The starting design is a 121-residue nanobody against a PqqD family protein from Deinococcus.

Target sequence: MNQKYEVNPDVLVTDLDDELALLDPHTSRMYTLNAVGRAIWQALRVGGKREDQLVQVVTQEFDVAASQAQADIRTLLGDLDREGLVRRV

Starting nanobody: QVQLVETGGGLVQPGGSLRLSCAASGFPIGDKNMGWARQVPGKGLEWVSYIETDDTISYQDSVKGRFTISRDNAKSTVYLQMNSLKPEDTAVYYCATVIVRRRGMYIFDSWGQGTQVTVSS

Predicted starting complex, target first:
């Protein structure tokens, strides 16, 4: 079962060098993502991605073990989904 | 109901200082993480600083060493002391409540109306 995630197109994005600010115009909440979270969001903006594809993005760009990247990605995707910033597809 | 009112903005020359205040009502400010964000012309909304309930403080790199966040729980007020101001600090500054999530995600949740800071010769 290959669950994919895609960004919510209503989210407004501000680039802050190595971070990212996301604004949900429906709730007026602003979310900050660090460098790893920014890389994940940018990969998802290109098109829907599975967790294993995002692990590849993170491990290619950052010095982090694949198992740690997978755990972090799973947690972040869960939080983003809970906030309505991404959708399961 | 959370209500936040920012004051203290204005026009200042480069190198100058301003102190922003955020008067909070409807909640004990010691129970919430508090922060400042700014709407920069042409760039969008970005975080500036936040102070957690345990007084852990964080600053955006571009303001580190120049800005100081503080709060006075008895006065229900959050402050942002801004020193060595630069033209790029020009923005509308907003006070907000902040929710901390795992893996470095922060949520700026409730906002005031903002106060304009303009740094110009």
């Amino acid at each position: 079962m290959n669950q994919k995630y895609e960004v919510n197109p209503d989210v407004l994005v501000t680039d802050l060098d190595d971070e990212l600010a996301l604004l949900d115009p429906h709730t007026s909440r602003m979310y900050t993502l660090n460098a790893v979270g920014r890389a994940i969001w940018q990969a998802l903006r290109v098109g829907g991605k599975r967790e294993d594809q995002l692990v590849q993005v993170v491990t290619q760009e950052f010095d982090v073990a694949a198992s740690q990247a997978q755990a972090d990605i799973r947690t972040l995707l869960g939080d983003l989904d809970r906030e309505g910033l991404v959708r399961r597809v | 109901q959370v209500q936040l009112v920012e004051t203290g903005g204005g026009l200042v020359q480069p190198g100058g200082s301003l102190r922003l205040s955020c008067a909070a009502s409807g909640f004990p400010i010691g129970d919430k993480n508090m922060g400042w964000a700014r709407q920069v012309p042409g760039k969008g909304l970005e975080w500036v600083s936040y102070i957690e309930t345990d007084d852990t403080i964080s600053y955006q790199d571009s303001v580190k060493g120049r800005f100081t966040i503080s709060r006075d729980n008895a006065k229900s007020t959050v402050y942002l002391q801004m020193n060595s101001l630069k033209p790029e600090d020009t923005a509308v500054y907003y006070c907000a409540t902040v929710i901390v999530r795992r893996r470095g995600m922060y949520i700026f949740d409730s906002w005031g109306q903002g106060t304009q800071v303009t740094v110009s010769s």

Residues are numbered sequentially along each chain, not by an antibody scheme. Every structure and every effect on binding here is a computational call, not a measurement.

The binder's CDR3 loop runs along a target strand, pairing the backbones of Tyr106 and Phe108 with the target's Thr32 and Met30. Between them, Ile107 lies against target Arg29 and Tyr31. Earlier in the loop, Arg101, Arg102 and Arg103 face an acidic target helix, and Met105 touches both helix and strand. The binder's framework adds contacts through Leu45, Glu46, Trp47 and Trp111. Each mutant is compared with its parent, the best design so far.

Q: What do R102N and I107Y together do to affinity for the target?

A: They lower predicted affinity sharply. In the parent, Arg102 touches target Thr75 and Ile107 rests on the strand, but the mutant cannot be placed with confidence. Either mutation could be responsible.

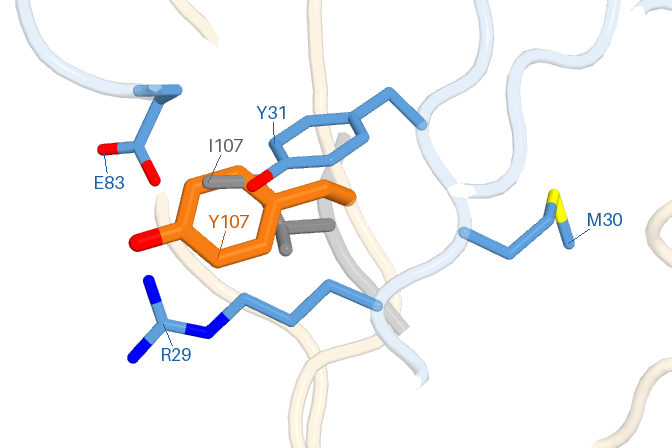
I107Y beside target Arg29, Tyr31 and Glu83, with the old side chain gray, the new one orange and target residues blue. The close-ups each come from a single predicted structure, whose polar contacts are dashed; only those that persist from model to model count as bonds in the text.

Q: Is the Y106E mutant likely to gain or lose affinity?

A: It is predicted to lose affinity. Glu106 keeps the backbone pairing with target Thr32 but drops a second hydrogen bond to it, and the binder's Arg102 and Arg103 lose some helix packing. New contacts nearby do not compensate. A charged side chain may suit this spot poorly.

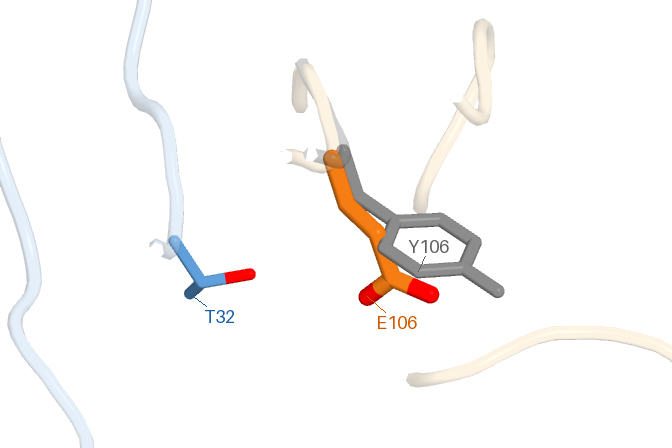
Y106E beside target Thr32.

Q: I need a binder at least as good as the parent. Does F108V clear that bar?

A: No, it is predicted to fall far short. Phe108 both pairs with and leans on target Met30, whereas the valine mutant has no reliable placement. The smaller, branched side chain probably cannot cover the methionine as the ring does.

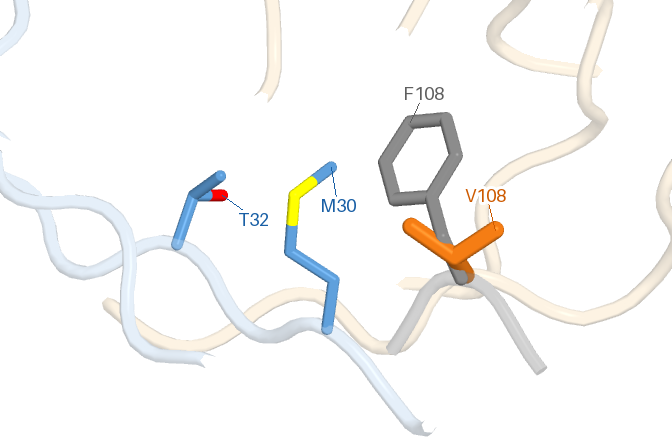
F108V beside target Met30 and Thr32.

Q: Does I107Y alone favor or disfavor binding?

A: It strongly disfavors predicted binding. Ile107 fits against target Arg29 and Tyr31, and with tyrosine no convincing complex emerges. The ring may be too bulky, and it does this damage without help from R102N.

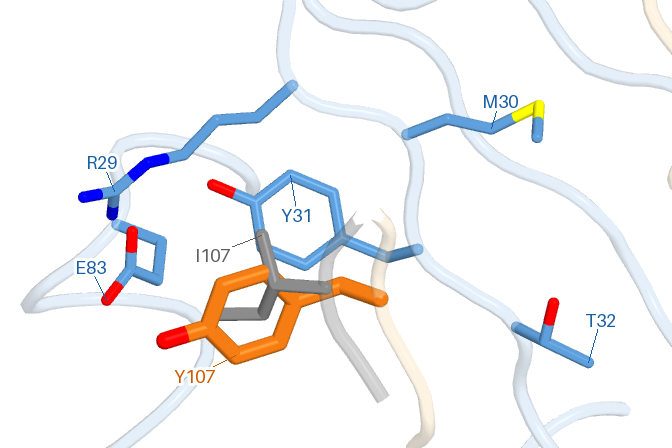
I107Y among target Arg29, Met30, Tyr31, Thr32 and Glu83.

Q: Is the Y106P mutant a stronger binder?

A: No, it is modelled as weaker. Both hydrogen bonds to target Thr32 vanish, and Pro106 only grazes the strand. Proline has no backbone NH to donate, which plausibly breaks the pairing.

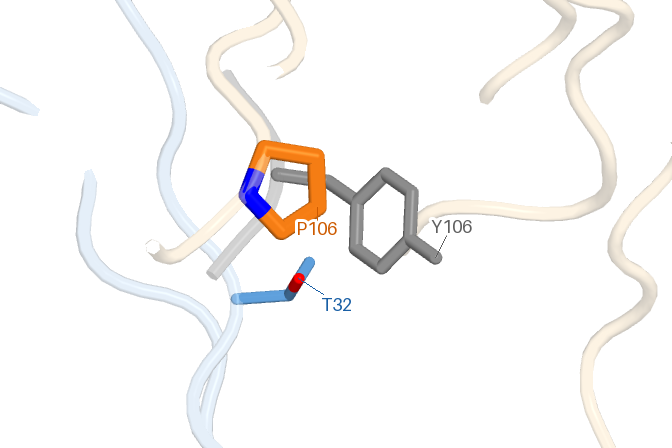
Y106P beside target Thr32.

Q: What is the expected binding outcome of M105S?

A: Binding is expected to be greatly diminished. Met105 spans target Leu33 and Asp79, while the serine mutant finds no dependable fit. A short polar side chain presumably leaves the space between strand and helix unfilled.

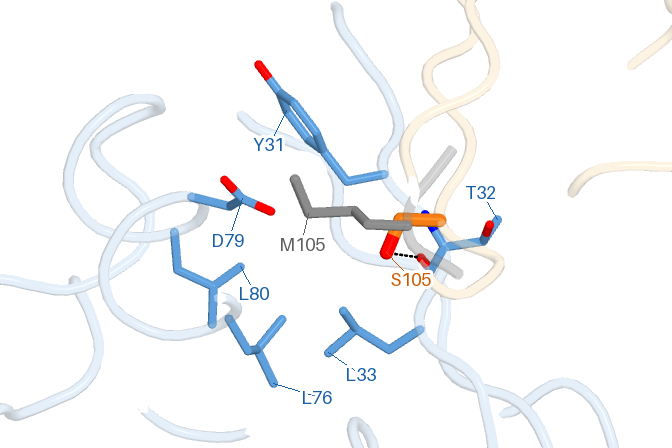
M105S among target Tyr31, Leu33, Leu76, Asp79 and Leu80.

Q: What do R103V and I107T do to affinity?

A: They lower it greatly in the prediction, leaving the binder's position uncertain. Valine cannot reproduce Arg103's salt bridge to target Asp72, and threonine offers target Arg29 and Tyr31 less nonpolar surface than isoleucine. The two effects cannot be separated here.

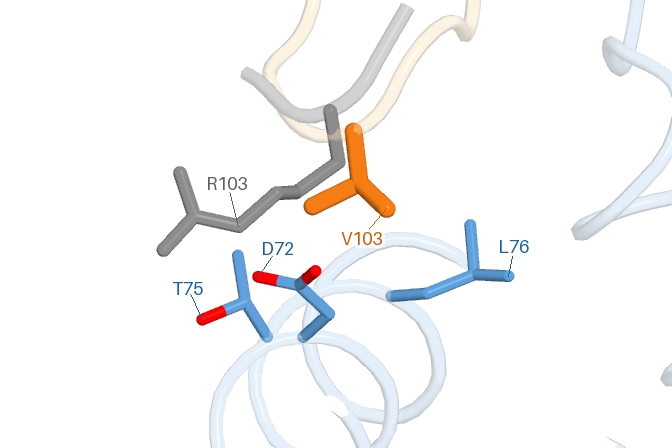
R103V beside target Asp72, Thr75 and Leu76.

Q: Is I107L likely to gain or lose affinity?

A: A loss is predicted. Leucine still touches target Arg29 and Tyr31, and the binder's Gly104 and Met105 even gain contacts, so the contacts do not explain this result. Isoleucine's branching near the backbone may better suit a strand.

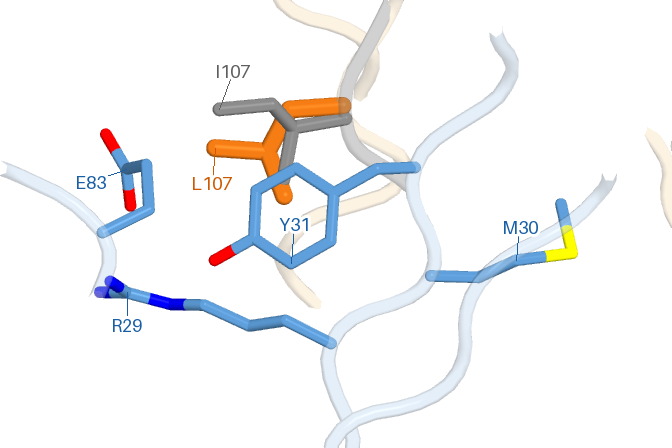
I107L beside target Arg29, Tyr31 and Glu83.

Q: Does R102P at least match the parent?

A: Yes, it is predicted to surpass it by a wide margin and becomes the new parent. Proline keeps arginine's contact with target Thr75, while the binder's Arg101 gains a salt bridge to target Asp79, though it also nears the target's positive Arg82. Proline may hold the loop in a shape that fits the helix.

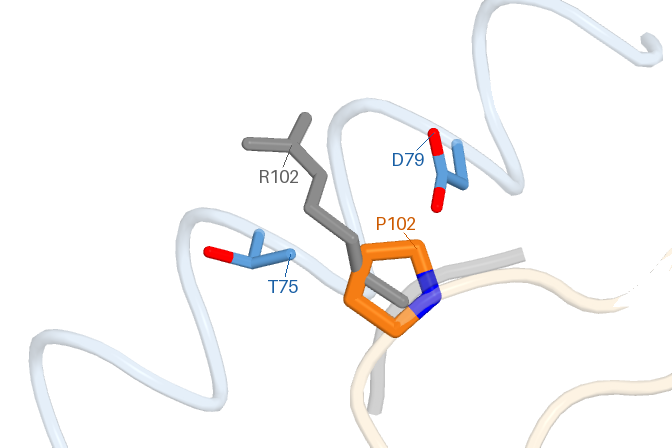
R102P beside target Thr75 and Asp79.

Q: Does R101W favor or disfavor binding?

A: It heavily disfavors computed binding. Tryptophan lies against target Asp79 and Glu83 but forms no salt bridge, and the binder's Trp47 and Tyr106 each lose a contact with target Thr32. Those distant losses suggest that the large ring shifts how the binder sits.

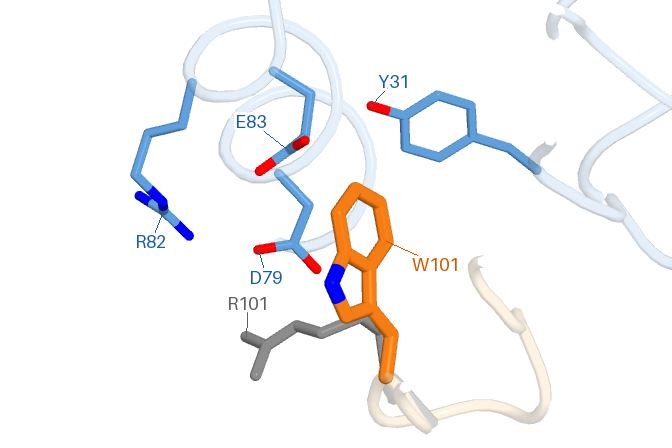
R101W among target Tyr31, Asp79, Arg82 and Glu83.

Q: Is the mutant with P102L and D109L a stronger binder?

A: No, it is predicted to be much weaker, with no trustworthy bound arrangement. It gives up both the helpful proline at target Thr75 and Asp109's salt bridge to target Arg29, so neither mutation can take the blame alone.

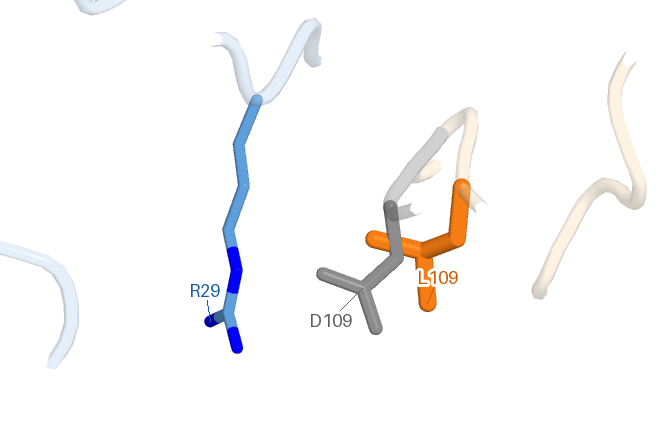
D109L beside target Arg29.

Q: What should we expect from M105R?

A: Much poorer binding is predicted. In this parent, Met105 nestles among target Tyr31, Leu33, Leu76 and Asp79, while the arginine mutant never settles clearly on the target. Arginine has the length, but its charge is probably unwelcome in this largely hydrophobic pocket.

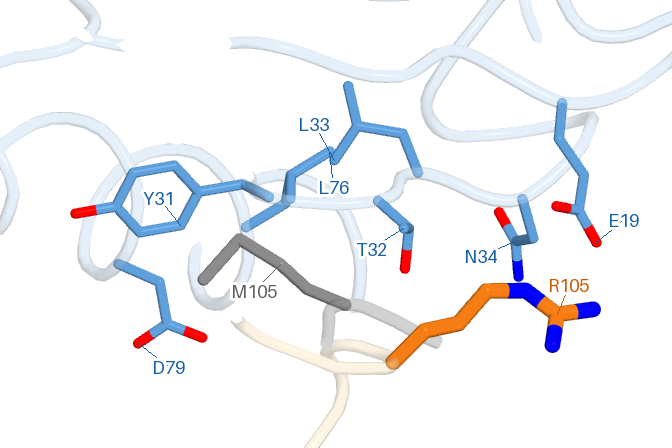
M105R among target Tyr31, Leu33, Leu76 and Asp79.

Q: What do R101P and Y106F do to affinity?

A: They lower computed affinity steeply. Phe106 still pairs with target Thr32, though without the second hydrogen bond. Pro101 makes no lasting contact where arginine reached target Asp79, and the binder's Pro102 and Arg103 lose some helix packing. That hints at a distorted loop, but neither mutation is tested alone.

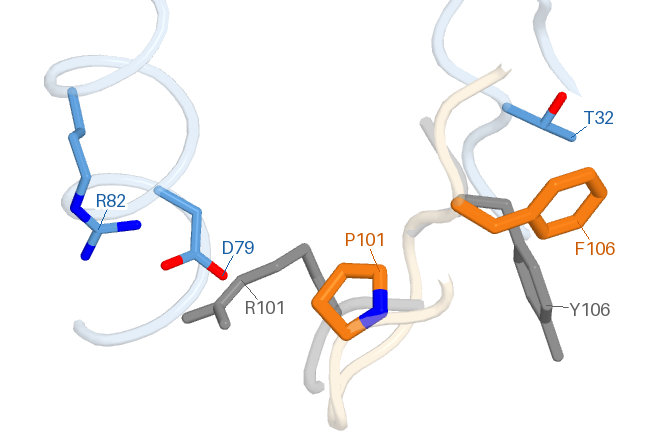
Y106F and R101P with target Thr32, Asp79 and Arg82.

Q: Is R103S likely to gain or lose affinity?

A: It is predicted to gain affinity and is carried forward. The salt bridge to target Asp72 goes, but Ser103 sits against target Thr75 and Leu76 and hydrogen-bonds to target Asp79 through both backbone and side chain. A small residue close to the helix seems to be worth more than a long charged one.

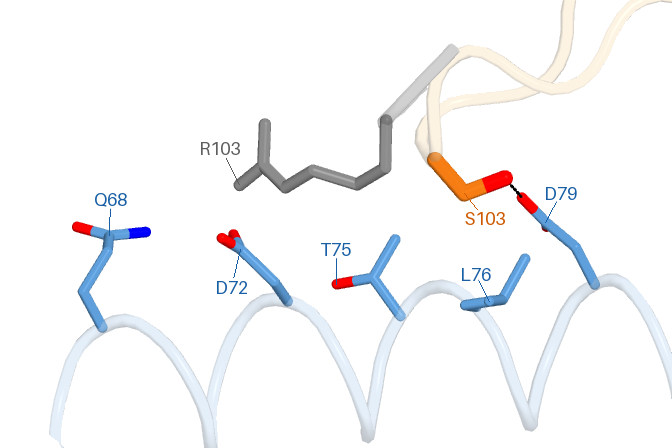
R103S among target Asp72, Thr75, Leu76 and Asp79.

Q: Does Y106L clear the bar set by this parent?

A: Yes, its predicted binding is about the same, though the parent keeps its place. Leucine retains the backbone pairing and packing with target Thr32 and loses only the second hydrogen bond. Neither that bond nor the aromatic ring appears essential.

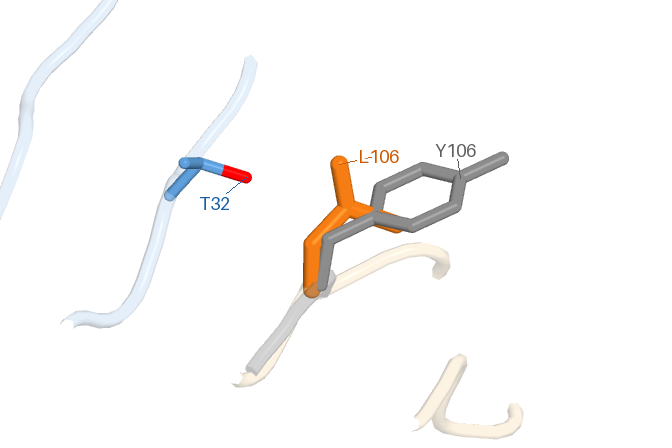
Y106L beside target Thr32.

Q: Do S58G and R101A together favor or disfavor binding?

A: They favor predicted binding, and both join the parent. Binder position 58, in CDR2, has no consistent target contact before or after. Ala101 still touches target Asp79, giving up a salt bridge to target Glu83 but removing a positive charge near target Arg29 and Arg82. The binder's Lys43, Pro102 and Met105 also gain contacts. Relief of repulsion is a plausible cause, although S58G may contribute.

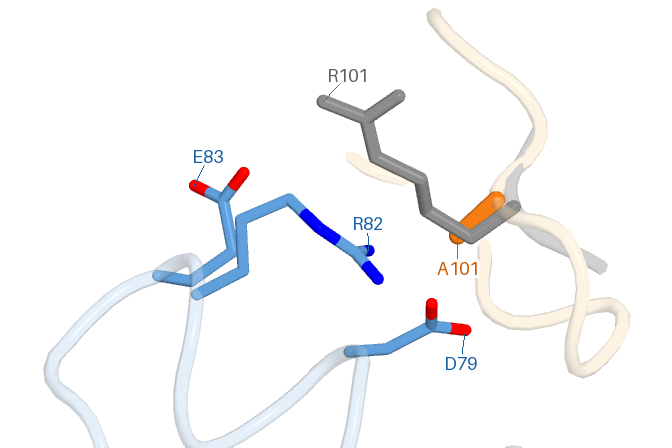
R101A beside target Asp79, Arg82 and Glu83.

Q: Is the mutant with A101R and I107W a stronger binder?

A: No, it is modelled as far weaker. Arg101 brings positive charge back near target Arg82. Trp107 touches target Arg29, Tyr31 and Glu83 just as isoleucine does, but the binder's Lys43, Glu46 and Trp47 all lose packing. The bulky ring may lever the framework away, though the mutations' separate effects are unknown.

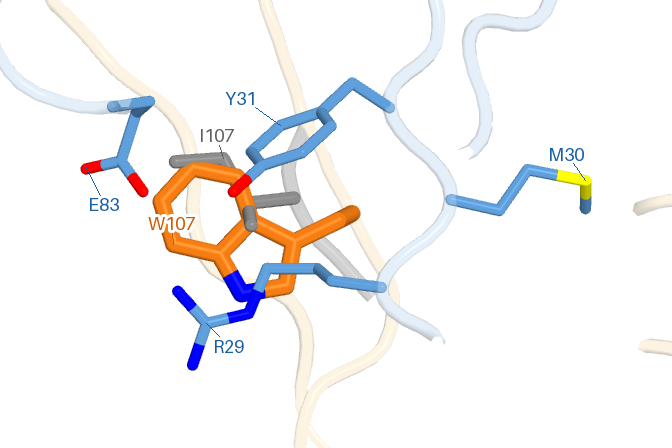
I107W beside target Arg29, Tyr31 and Glu83.

The best design overall carries S58G, R101A, R102P and R103S. It has a confidently modelled interface and is predicted to bind far better than the start.

Final nanobody: QVQLVETGGGLVQPGGSLRLSCAASGFPIGDKNMGWARQVPGKGLEWVSYIETDDTIGYQDSVKGRFTISRDNAKSTVYLQMNSLKPEDTAVYYCATVIVAPSGMYIFDSWGQGTQVTVSS

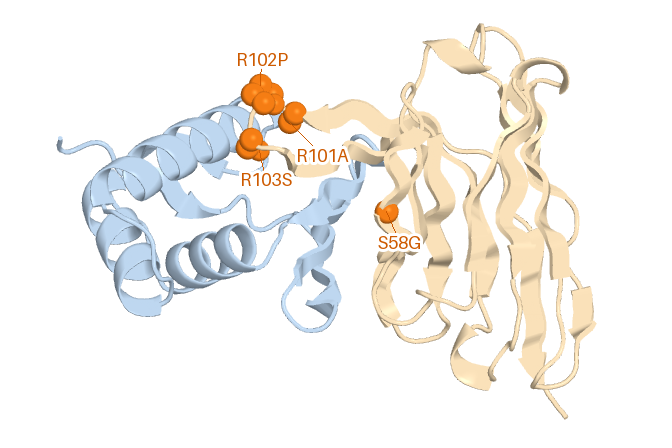
The final complex, with the target pale blue, the binder pale orange and the side chains changed from the start as orange spheres.

The predictions favor a binder that pairs its backbone with the target's strand at Met30 and Thr32 and covers it with well-fitting hydrophobic side chains. That means methionine at binder position 105, isoleucine at 107, where even leucine falls short, and phenylalanine at 108. Position 106 accepts tyrosine or leucine. The best design also keeps its framework contacts and Asp109's salt bridge to target Arg29, though these are never tested in isolation.

Along the target's helix, the predictions favor compact residues over a run of arginines, despite the acidic surface: proline at binder position 102, serine at 103 and, less certainly, alanine at 101. They argue against tryptophan at 101, serine or arginine at 105, glutamate or proline at 106, aromatic rings at 107, and shrinking 108 to valine.